Interviewer: The target is a MoaF-like domain-containing protein from Gammaproteobacteria, with this sequence: MRSIFLFALALSGALSGCQNLPAHAGSSLADTDVFPATGHIYRVDFGSGNAFDIDFTSDHSMTFTKLQPPSRGQVETIRFDHRRIREGLYLVRWQEADRTTVVHLEDFARERVYTHITRPDGSFFSGESTLTRVH

The starting minibinder is: MRELMTVEVGKFTLRVYDLGNGDLKAEVYFNGVKIKEATNLTEEEKEDIFSLPMSDNIAEQALKIIRKILKKPQ

Modelled complex:
Amino acid sequence: MRSIFLFALALSGALSGCQNLPAHAGSSLADTDVFPATGHIYRVDFGSGNAFDIDFTSDHSMTFTKLQPPSRGQVETIRFDHRRIREGLYLVRWQEADRTTVVHLEDFARERVYTHITRPDGSFFSGESTLTRVH
Amino acid sequence: MRELMTVEVGKFTLRVYDLGNGDLKAEVYFNGVKIKEATNLTEEEKEDIFSLPMSDNIAEQALKIIRKILKKPQ
């Protein structure tokens, strides 16, 4: 929502290309500095221990570990992208070595993740799981 | 009742709901039309479902589950 000011403060930016006194440049500086999961390990659990652990080793690199058969103990280190949607809510995505594509909507405040997985086998999966910090 | 997961493979869709206390409902759709639903799933069927996103081949696992659900008596 554009801000409207009594003395035409906010109006000029909106008219000239959506650049005015929204504090987005200032507020986005804190978000671009640190992804909040960096340095921590999170567990994504789909039920009954069918889970991944994700070690966010940097704000663009992670190592995940499968916790259940058939691939229990499998690790993969990948590059990911993230985007803050709002405080505590991030869109995170990556592609795995086998070209599986994963999109997470990570809700750190509610400890939930909404997962979409597209695989080379032609399947298109979506599901909701818990997202808990384990380290 | 909460939707737990959905998987599409070809023209099939498997939709799974958490009924609470560990019970599940599975619905199978073909071309967008529900052709079967089932409750009172066995422990093996539930484990097949919970392990689905971890499977090396989600399509094969989903079709396996779908076939099991389609064979269940009403």

Designer: Every structure and binding outcome here is a computer prediction, not a laboratory measurement.

Interviewer: The first mutant has isoleucine in place of Met5, glutamine in place of Ser55 and leucine in place of Ala59. Better, worse or a tie?

Designer: Predicted worse, so the starting design stays. In the binder's first strand, Ile5 meets target Phe125 as methionine did, and loop residue 55 still only grazes target Arg119. In the second helix, Ile58 and Leu59 lose their backbone hydrogen bonds to target Asp121, which may explain the decline.

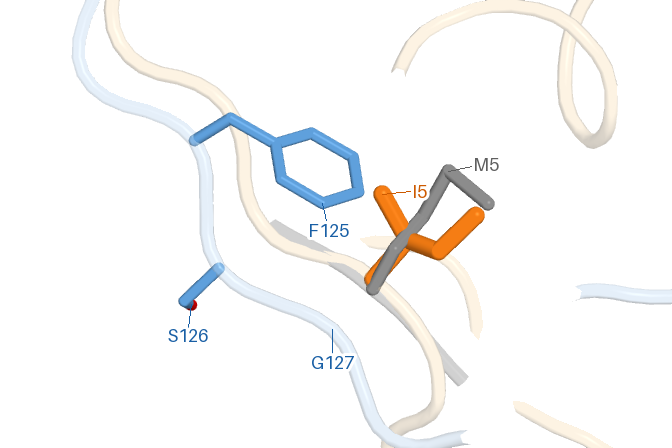
Isoleucine (orange) in place of Met5 (gray), with target Phe125, Ser126 and Gly127 in blue. The close-ups each come from a single predicted structure, whose polar contacts are dashed; the text counts only contacts that most of the models share.

Interviewer: Does lysine in place of Arg2, with tryptophan in place of Val7, damage binding?

Designer: It does; predicted binding suffers badly, and no reliable complex emerges. Arg2 had a salt bridge to target Glu128, and Val7 rested against target Phe125. Tryptophan may be too bulky there, but neither replacement can be singled out.

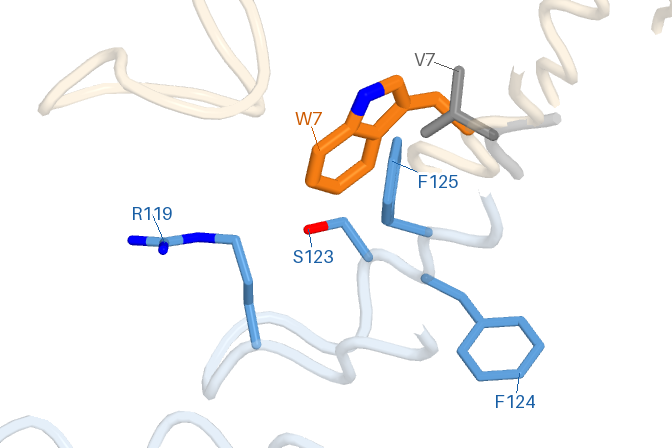
Tryptophan in place of Val7, with target Arg119, Ser123, Phe124 and Phe125.

Interviewer: Is binding lost with histidine in place of Pro53 and isoleucine in place of Met54?

Designer: Yes, predicted binding declines sharply. Both sit in the binder's first helix. His53 keeps proline's contacts with target Phe46 and Phe125 and adds Phe52. Met54 lay across target Asn50, Ala51, Phe52 and Lys66, whereas isoleucine holds only Lys66. Branching close to the backbone may suit that patch poorly.

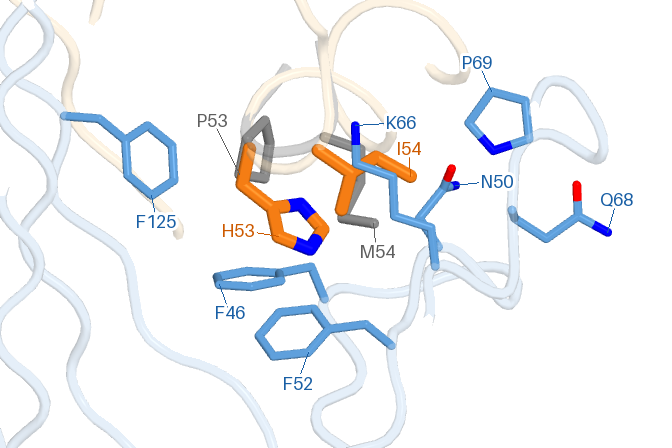
Histidine in place of Pro53 and isoleucine in place of Met54, with target Phe46, Phe52, Lys66 and Phe125.

Interviewer: How would you rate aspartate in place of Phe50 with glutamine in place of Ile58?

Designer: A predicted tie, so neither is kept. In the first helix, Phe50 leaned on target Gly47 and Ser48; aspartate instead hydrogen-bonds to Ser48 and, through a backbone group, to target Asn50. Gln58 keeps isoleucine's contacts and adds a hydrogen bond to target Ser123. These gains may be offset by the binder's Met54 leaving target Asn50 and Ala51.

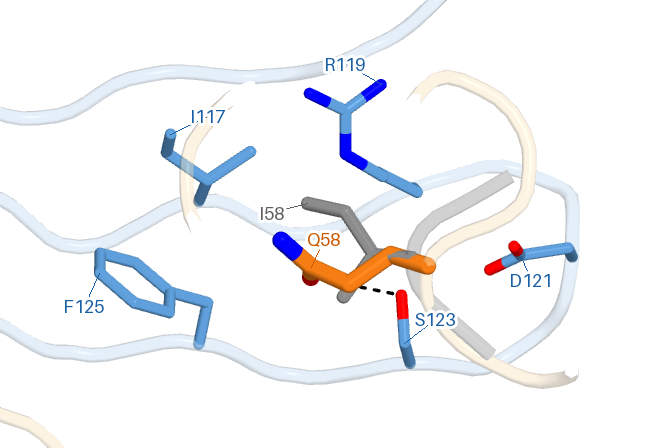
Glutamine in place of Ile58, with target Arg119, Asp121 and Ser123.

Interviewer: Is there harm in threonine in place of Val7, leucine in place of Glu8 and histidine in place of Ala59?

Designer: There is; modelled binding is far weaker. Thr7 only brushes target Phe125, perhaps because a hydroxyl suits the ring less than valine's methyl. Leu8 keeps the backbone pairing with target Phe124, but His59 loses alanine's backbone hydrogen bond to target Asp121.

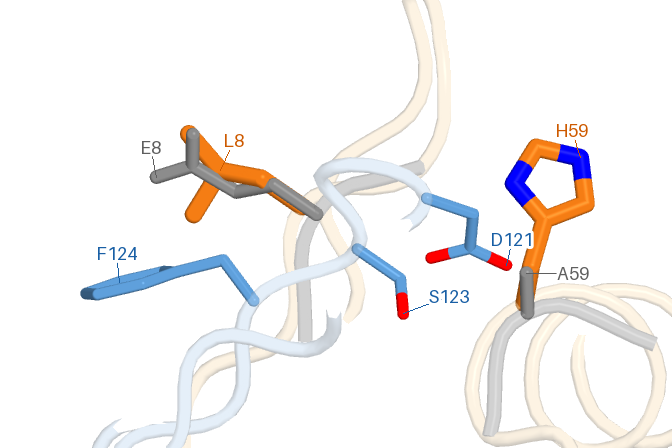
Leucine in place of Glu8 and histidine in place of Ala59, with target Asp121, Ser123 and Phe124.

Interviewer: Is binding lost with alanine in place of Ser51 and aspartate in place of Ser55?

Designer: No, it's predicted to be preserved, but without a gain neither is kept. Before and after, these binder positions only skim target Asn50 and Arg119, respectively. Aspartate could pair with arginine, but no salt bridge appears.

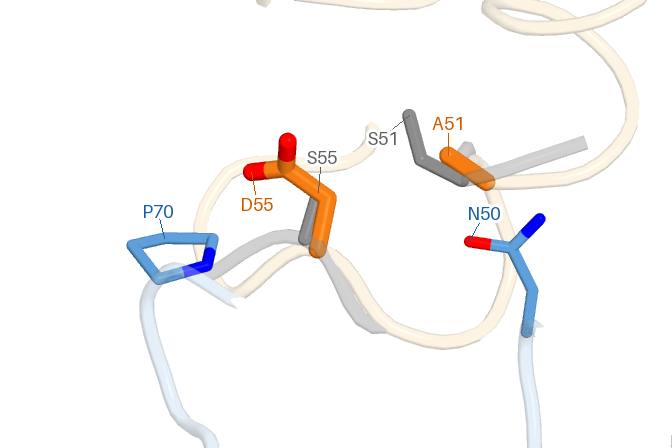
Alanine in place of Ser51 and aspartate in place of Ser55, with target Asn50 and Pro70.

Interviewer: What's the verdict on methionine in place of Val9 with leucine in place of Pro53?

Designer: Worse, by prediction. Met9 touches target Ser123 as valine did, and Leu53 adds target Ile117 to proline's contacts. However, the binder's loop loses Asp56's backbone hydrogen bond to target Arg119 and Asn57's contact with target Asp121. A larger residue at 53 may displace that loop.

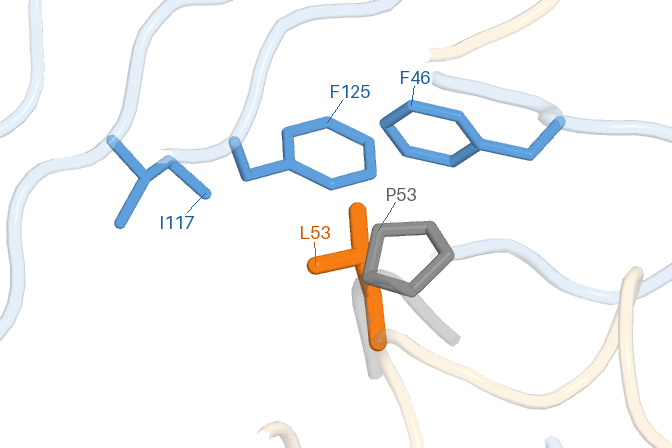
Leucine in place of Pro53, with target Phe46, Ile117 and Phe125.

Interviewer: Take lysine in place of Glu3, leucine in place of Glu8 and leucine in place of Glu47. Do they damage binding?

Designer: They do; expected binding suffers. Binder positions 3 and 47 have only glancing contacts before and after, and Leu8 still pairs with target Phe124. The first helix loses contact with target Ser48 and Ala51. Removing these negative charges might matter, but the contacts give no clear cause.

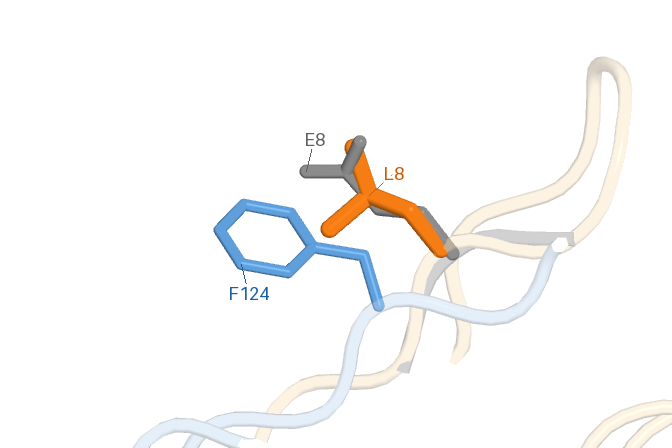
Leucine in place of Glu8, with target Phe124.

Interviewer: Is binding lost with valine in place of Glu8 and arginine in place of Pro53?

Designer: Yes, it declines in the prediction. Val8 keeps glutamate's contacts, and Arg53 reaches beyond proline's to target Thr115 and Ile117. The binder's loop again loses contacts with target Arg119 and Asp121. A long, charged side chain may fit poorly on this largely nonpolar patch.

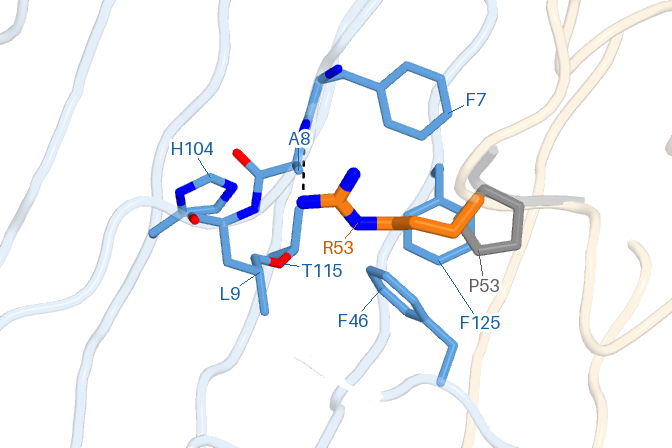
Arginine in place of Pro53, with target Phe46, His104, Thr115 and Phe125.

Interviewer: Alanine in place of Ser51 and leucine in place of Met54: better, worse or a tie?

Designer: Predicted better, and this becomes the best design so far. Leu54 keeps target Asn50, Ala51 and Phe52, adds Phe46, and makes a backbone hydrogen bond with Lys66. Leucine favors helices and suits aromatic neighbors. It is the likelier contributor, since the binder's Ala51 remains peripheral and appeared in an earlier tie, but it isn't tested alone.

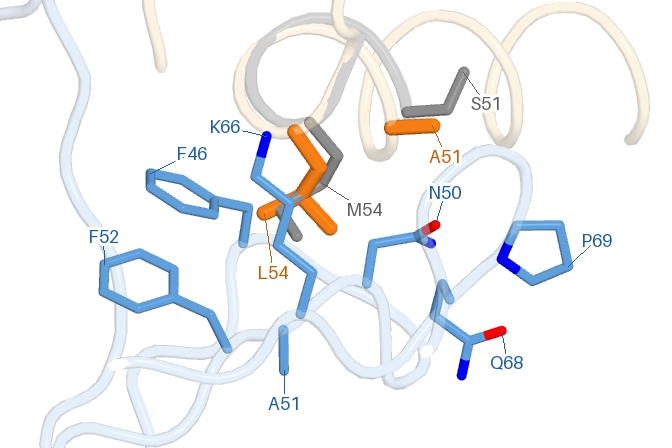
Leucine in place of Met54 and alanine in place of Ser51, with target Phe46, Asn50, Phe52 and Lys66.

Interviewer: On that design, does histidine in place of Arg2, with alanine in place of Glu8, hurt binding?

Designer: It does; computed binding weakens. Arginine's salt bridge to target Glu128 becomes a hydrogen bond from the mostly uncharged histidine, plausibly a weaker link. Ala8 keeps its pairing with target Phe124, but the binder's Val9 and Ile58 lose contact with target Ser123.

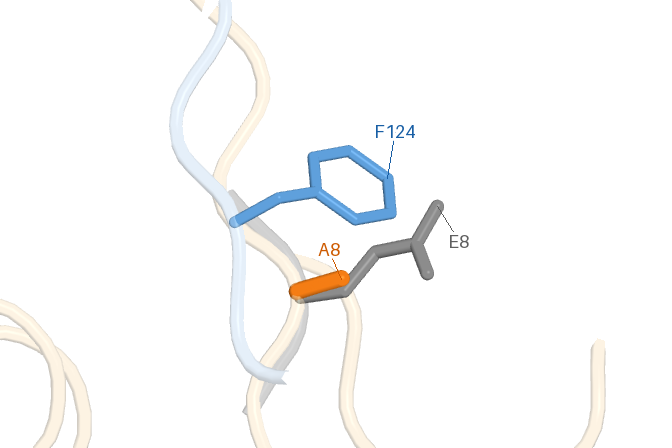
Alanine in place of Glu8, with target Phe124.

Interviewer: Is binding lost with methionine in place of Leu4 and serine in place of Asn57?

Designer: No, predicted binding holds level, and the best design so far is unchanged. Position 4 bonds to target Glu128 backbone to backbone, which methionine also manages. Ser57 turns a faint contact with target Asp121 into a hydrogen bond, while the binder's Asp56 loses its salt bridge to target Lys66. These effects may cancel.

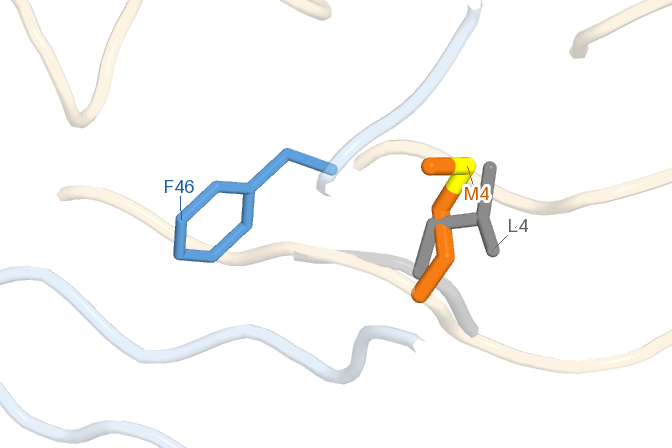
Methionine in place of Leu4, with target Phe46.

Interviewer: How do you rate glutamate in place of Leu54 with asparagine in place of Asp56?

Designer: Far worse, as modelled. Glu54 hydrogen-bonds to the backbone of target Leu67 but gives up target Phe46, Asn50 and Ala51. Asn56 reduces the salt bridge with target Lys66 to a hydrogen bond. Adding charge beside aromatic rings and removing it beside a lysine could both be costly.

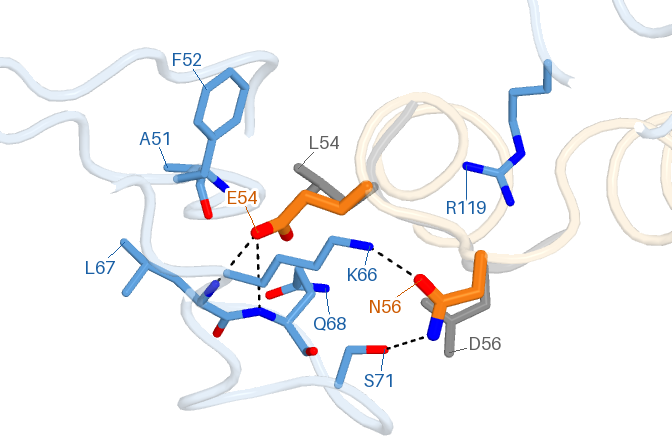
Glutamate in place of Leu54 and asparagine in place of Asp56, with target Phe52, Lys66, Leu67 and Arg119.

Interviewer: Does tyrosine in place of Phe50, with histidine in place of Pro53, damage binding?

Designer: It does, severely, in the prediction. Tyr50 adds target Ser48, and His53 still meets target Phe46 and Phe125. But the binder's Leu54 loses target Phe46, Ala51 and its bond to Lys66. Both mutants containing His53 disturb position 54, so I suspect histidine crowds its neighbor.

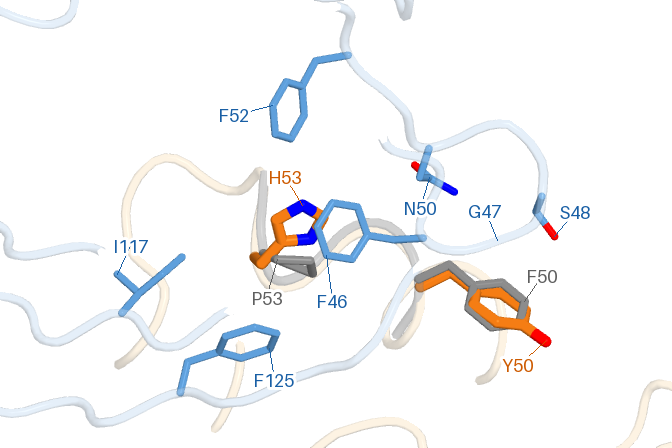
Tyrosine in place of Phe50 and histidine in place of Pro53, with target Phe46, Ser48, Asn50 and Phe125.

Interviewer: Is binding lost with methionine in place of Leu4, lysine in place of Met5 and methionine in place of Asn57?

Designer: Yes, predicted binding falls steeply, with no trustworthy placement of the binder. Met4 was tolerated earlier, and Asn57 had little contact to lose. That points tentatively to Lys5, which brings a charge where methionine lay against target Phe125.

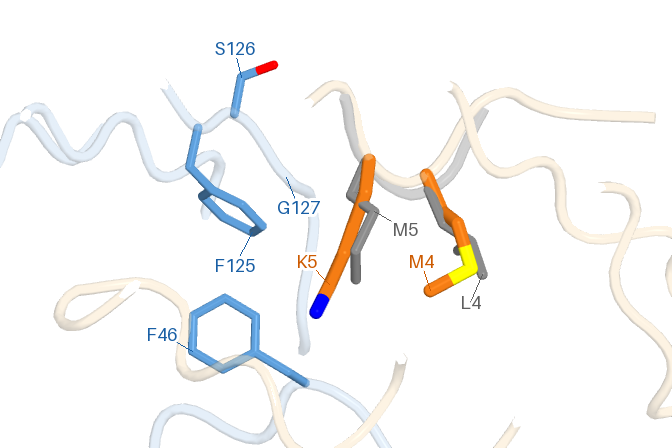
Methionine in place of Leu4 and lysine in place of Met5, laid onto the earlier design's pose, with target Phe46, Phe125, Ser126 and Gly127.

Interviewer: What's your call on alanine in place of Ser55 and methionine in place of Ile58?

Designer: Predicted better, so both join the best design so far. Met58 keeps target Arg119, Asp121 and Ser123 and extends to Phe125, a ring that suits its flexible, nonpolar chain. Ala55 and the binder's Pro53 gain backbone hydrogen bonds to Arg119, while Asp56 trades its own for a salt bridge to that arginine. The credit can't be divided between the replacements.

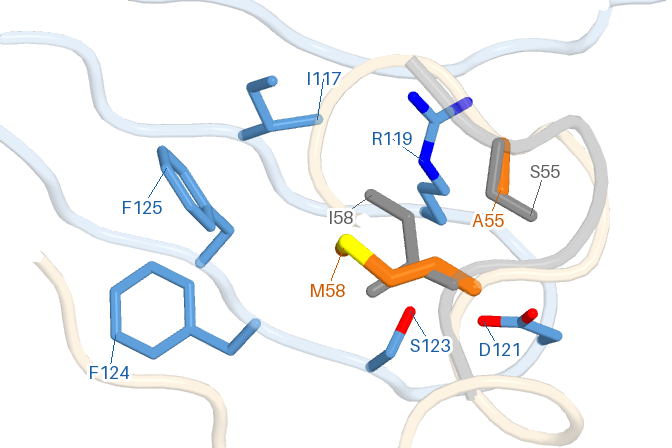
Methionine in place of Ile58 and alanine in place of Ser55, with target Arg119, Asp121, Ser123 and Phe125.

Interviewer: Does lysine in place of Glu47, with valine in place of Pro53, weaken binding?

Designer: It does; modelled binding suffers. Glu47's hydrogen bond to target Asn50 disappears, and lysine finds no lasting partner. Val53 still touches target Phe46 and Phe125 but loses the backbone bond to target Arg119. Either loss could matter.

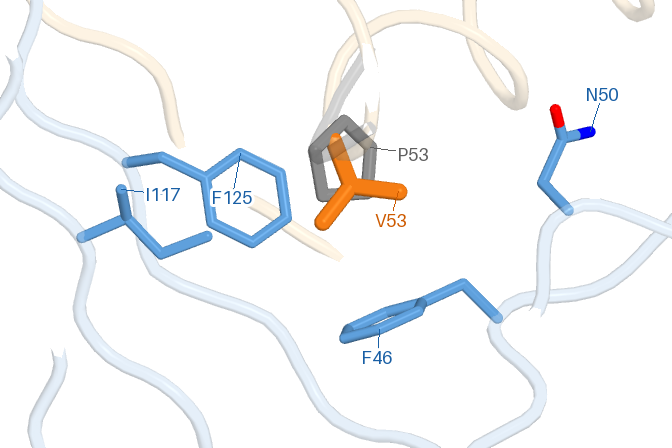
Valine in place of Pro53, with target Phe46, Asn50, Ile117 and Phe125.

Interviewer: Is binding lost with serine in place of Glu47, phenylalanine in place of Pro53 and proline in place of Ala59?

Designer: Yes, a large decline is predicted. Ser47 seems too short to bond with target Asn50. Phe53 adds target Thr115, but it and the binder's Ala55 lose their bonds to target Arg119. Pro59 loses the bond to target Asp121, as one might expect of a residue with no backbone amide hydrogen.

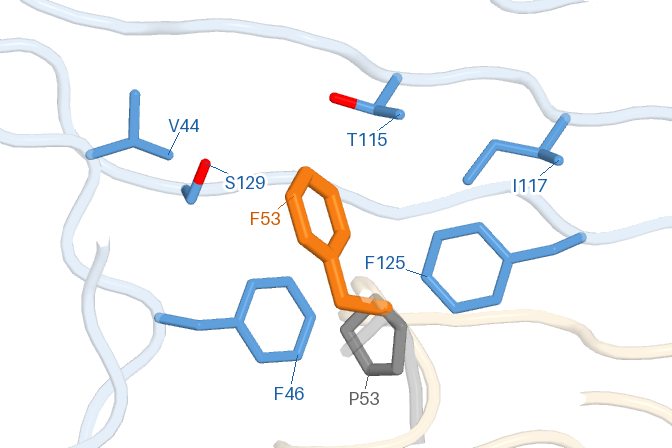
Phenylalanine in place of Pro53, with target Phe46, Thr115, Ile117 and Phe125.

Interviewer: How would you rate asparagine in place of Glu47, tyrosine in place of Phe50 and valine in place of Ile65?

Designer: Predicted better, and all three are kept. Asn47 preserves the hydrogen bond to target Asn50. Tyr50 keeps target Gly47 and Asn50 and adds Phe46 and Ser48; a ring with a hydroxyl may suit this partly polar surface. Position 65, in the second helix, makes no lasting target contact either way. No replacement is isolated, but tyrosine's earlier poor showing now looks more attributable to His53.

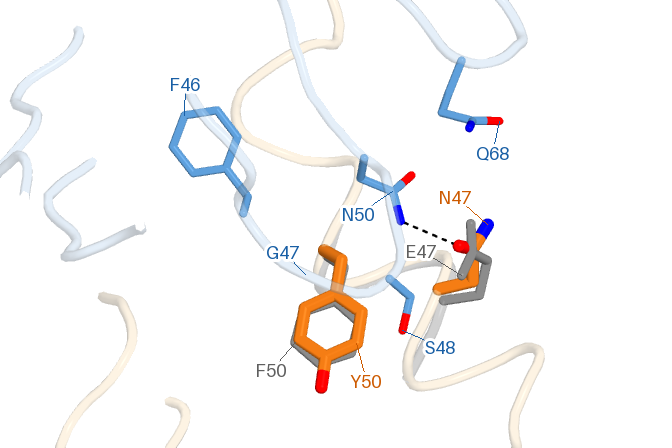
Tyrosine in place of Phe50 and asparagine in place of Glu47, with target Phe46, Gly47, Ser48 and Asn50.

Interviewer: Which design is best overall?

Designer: That one, carrying Asn47, Tyr50, Ala51, Leu54, Ala55, Met58 and Val65. Its interface is confidently modelled, and it is predicted to bind far better than the start. Its sequence is: MRELMTVEVGKFTLRVYDLGNGDLKAEVYFNGVKIKEATNLTEEEKNDIYALPLADNMAEQALKVIRKILKKPQ

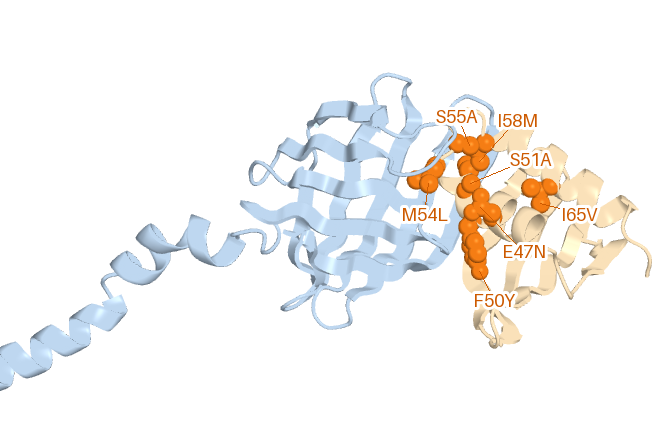
The whole final complex, with the target pale blue, the binder pale orange and side chains that differ from the start as orange spheres.

Interviewer: What does this target want from a binder?

Designer: The predictions favor a strand whose positions 4, 6 and 8 pair backbones with target Glu128, Ser126 and Phe124. Nonpolar Met5 and Val7 lie against target Phe125, and Arg2 supplies a positive charge for Glu128. Every mutant replacing Glu8 fares worse, though its own contacts don't explain why.

In the binder's first helix, they favor a hydrogen-bonding side chain at 47 for target Asn50, tyrosine at 50, compact proline at 53 and leucine at 54, these last three all meeting target Phe46. Beyond that, they favor small Ala55 beside target Arg119, acidic Asp56 for Lys66 and Arg119, methionine at 58 reaching Phe125, and alanine at 59 with its backbone bonded to Asp121.

They disfavor replacing Pro53 or Ala59, putting charge at 5 or 54, and bulk or polarity at 7, even when some new contacts appear. Since every mutant combines replacements, these preferences remain inferences.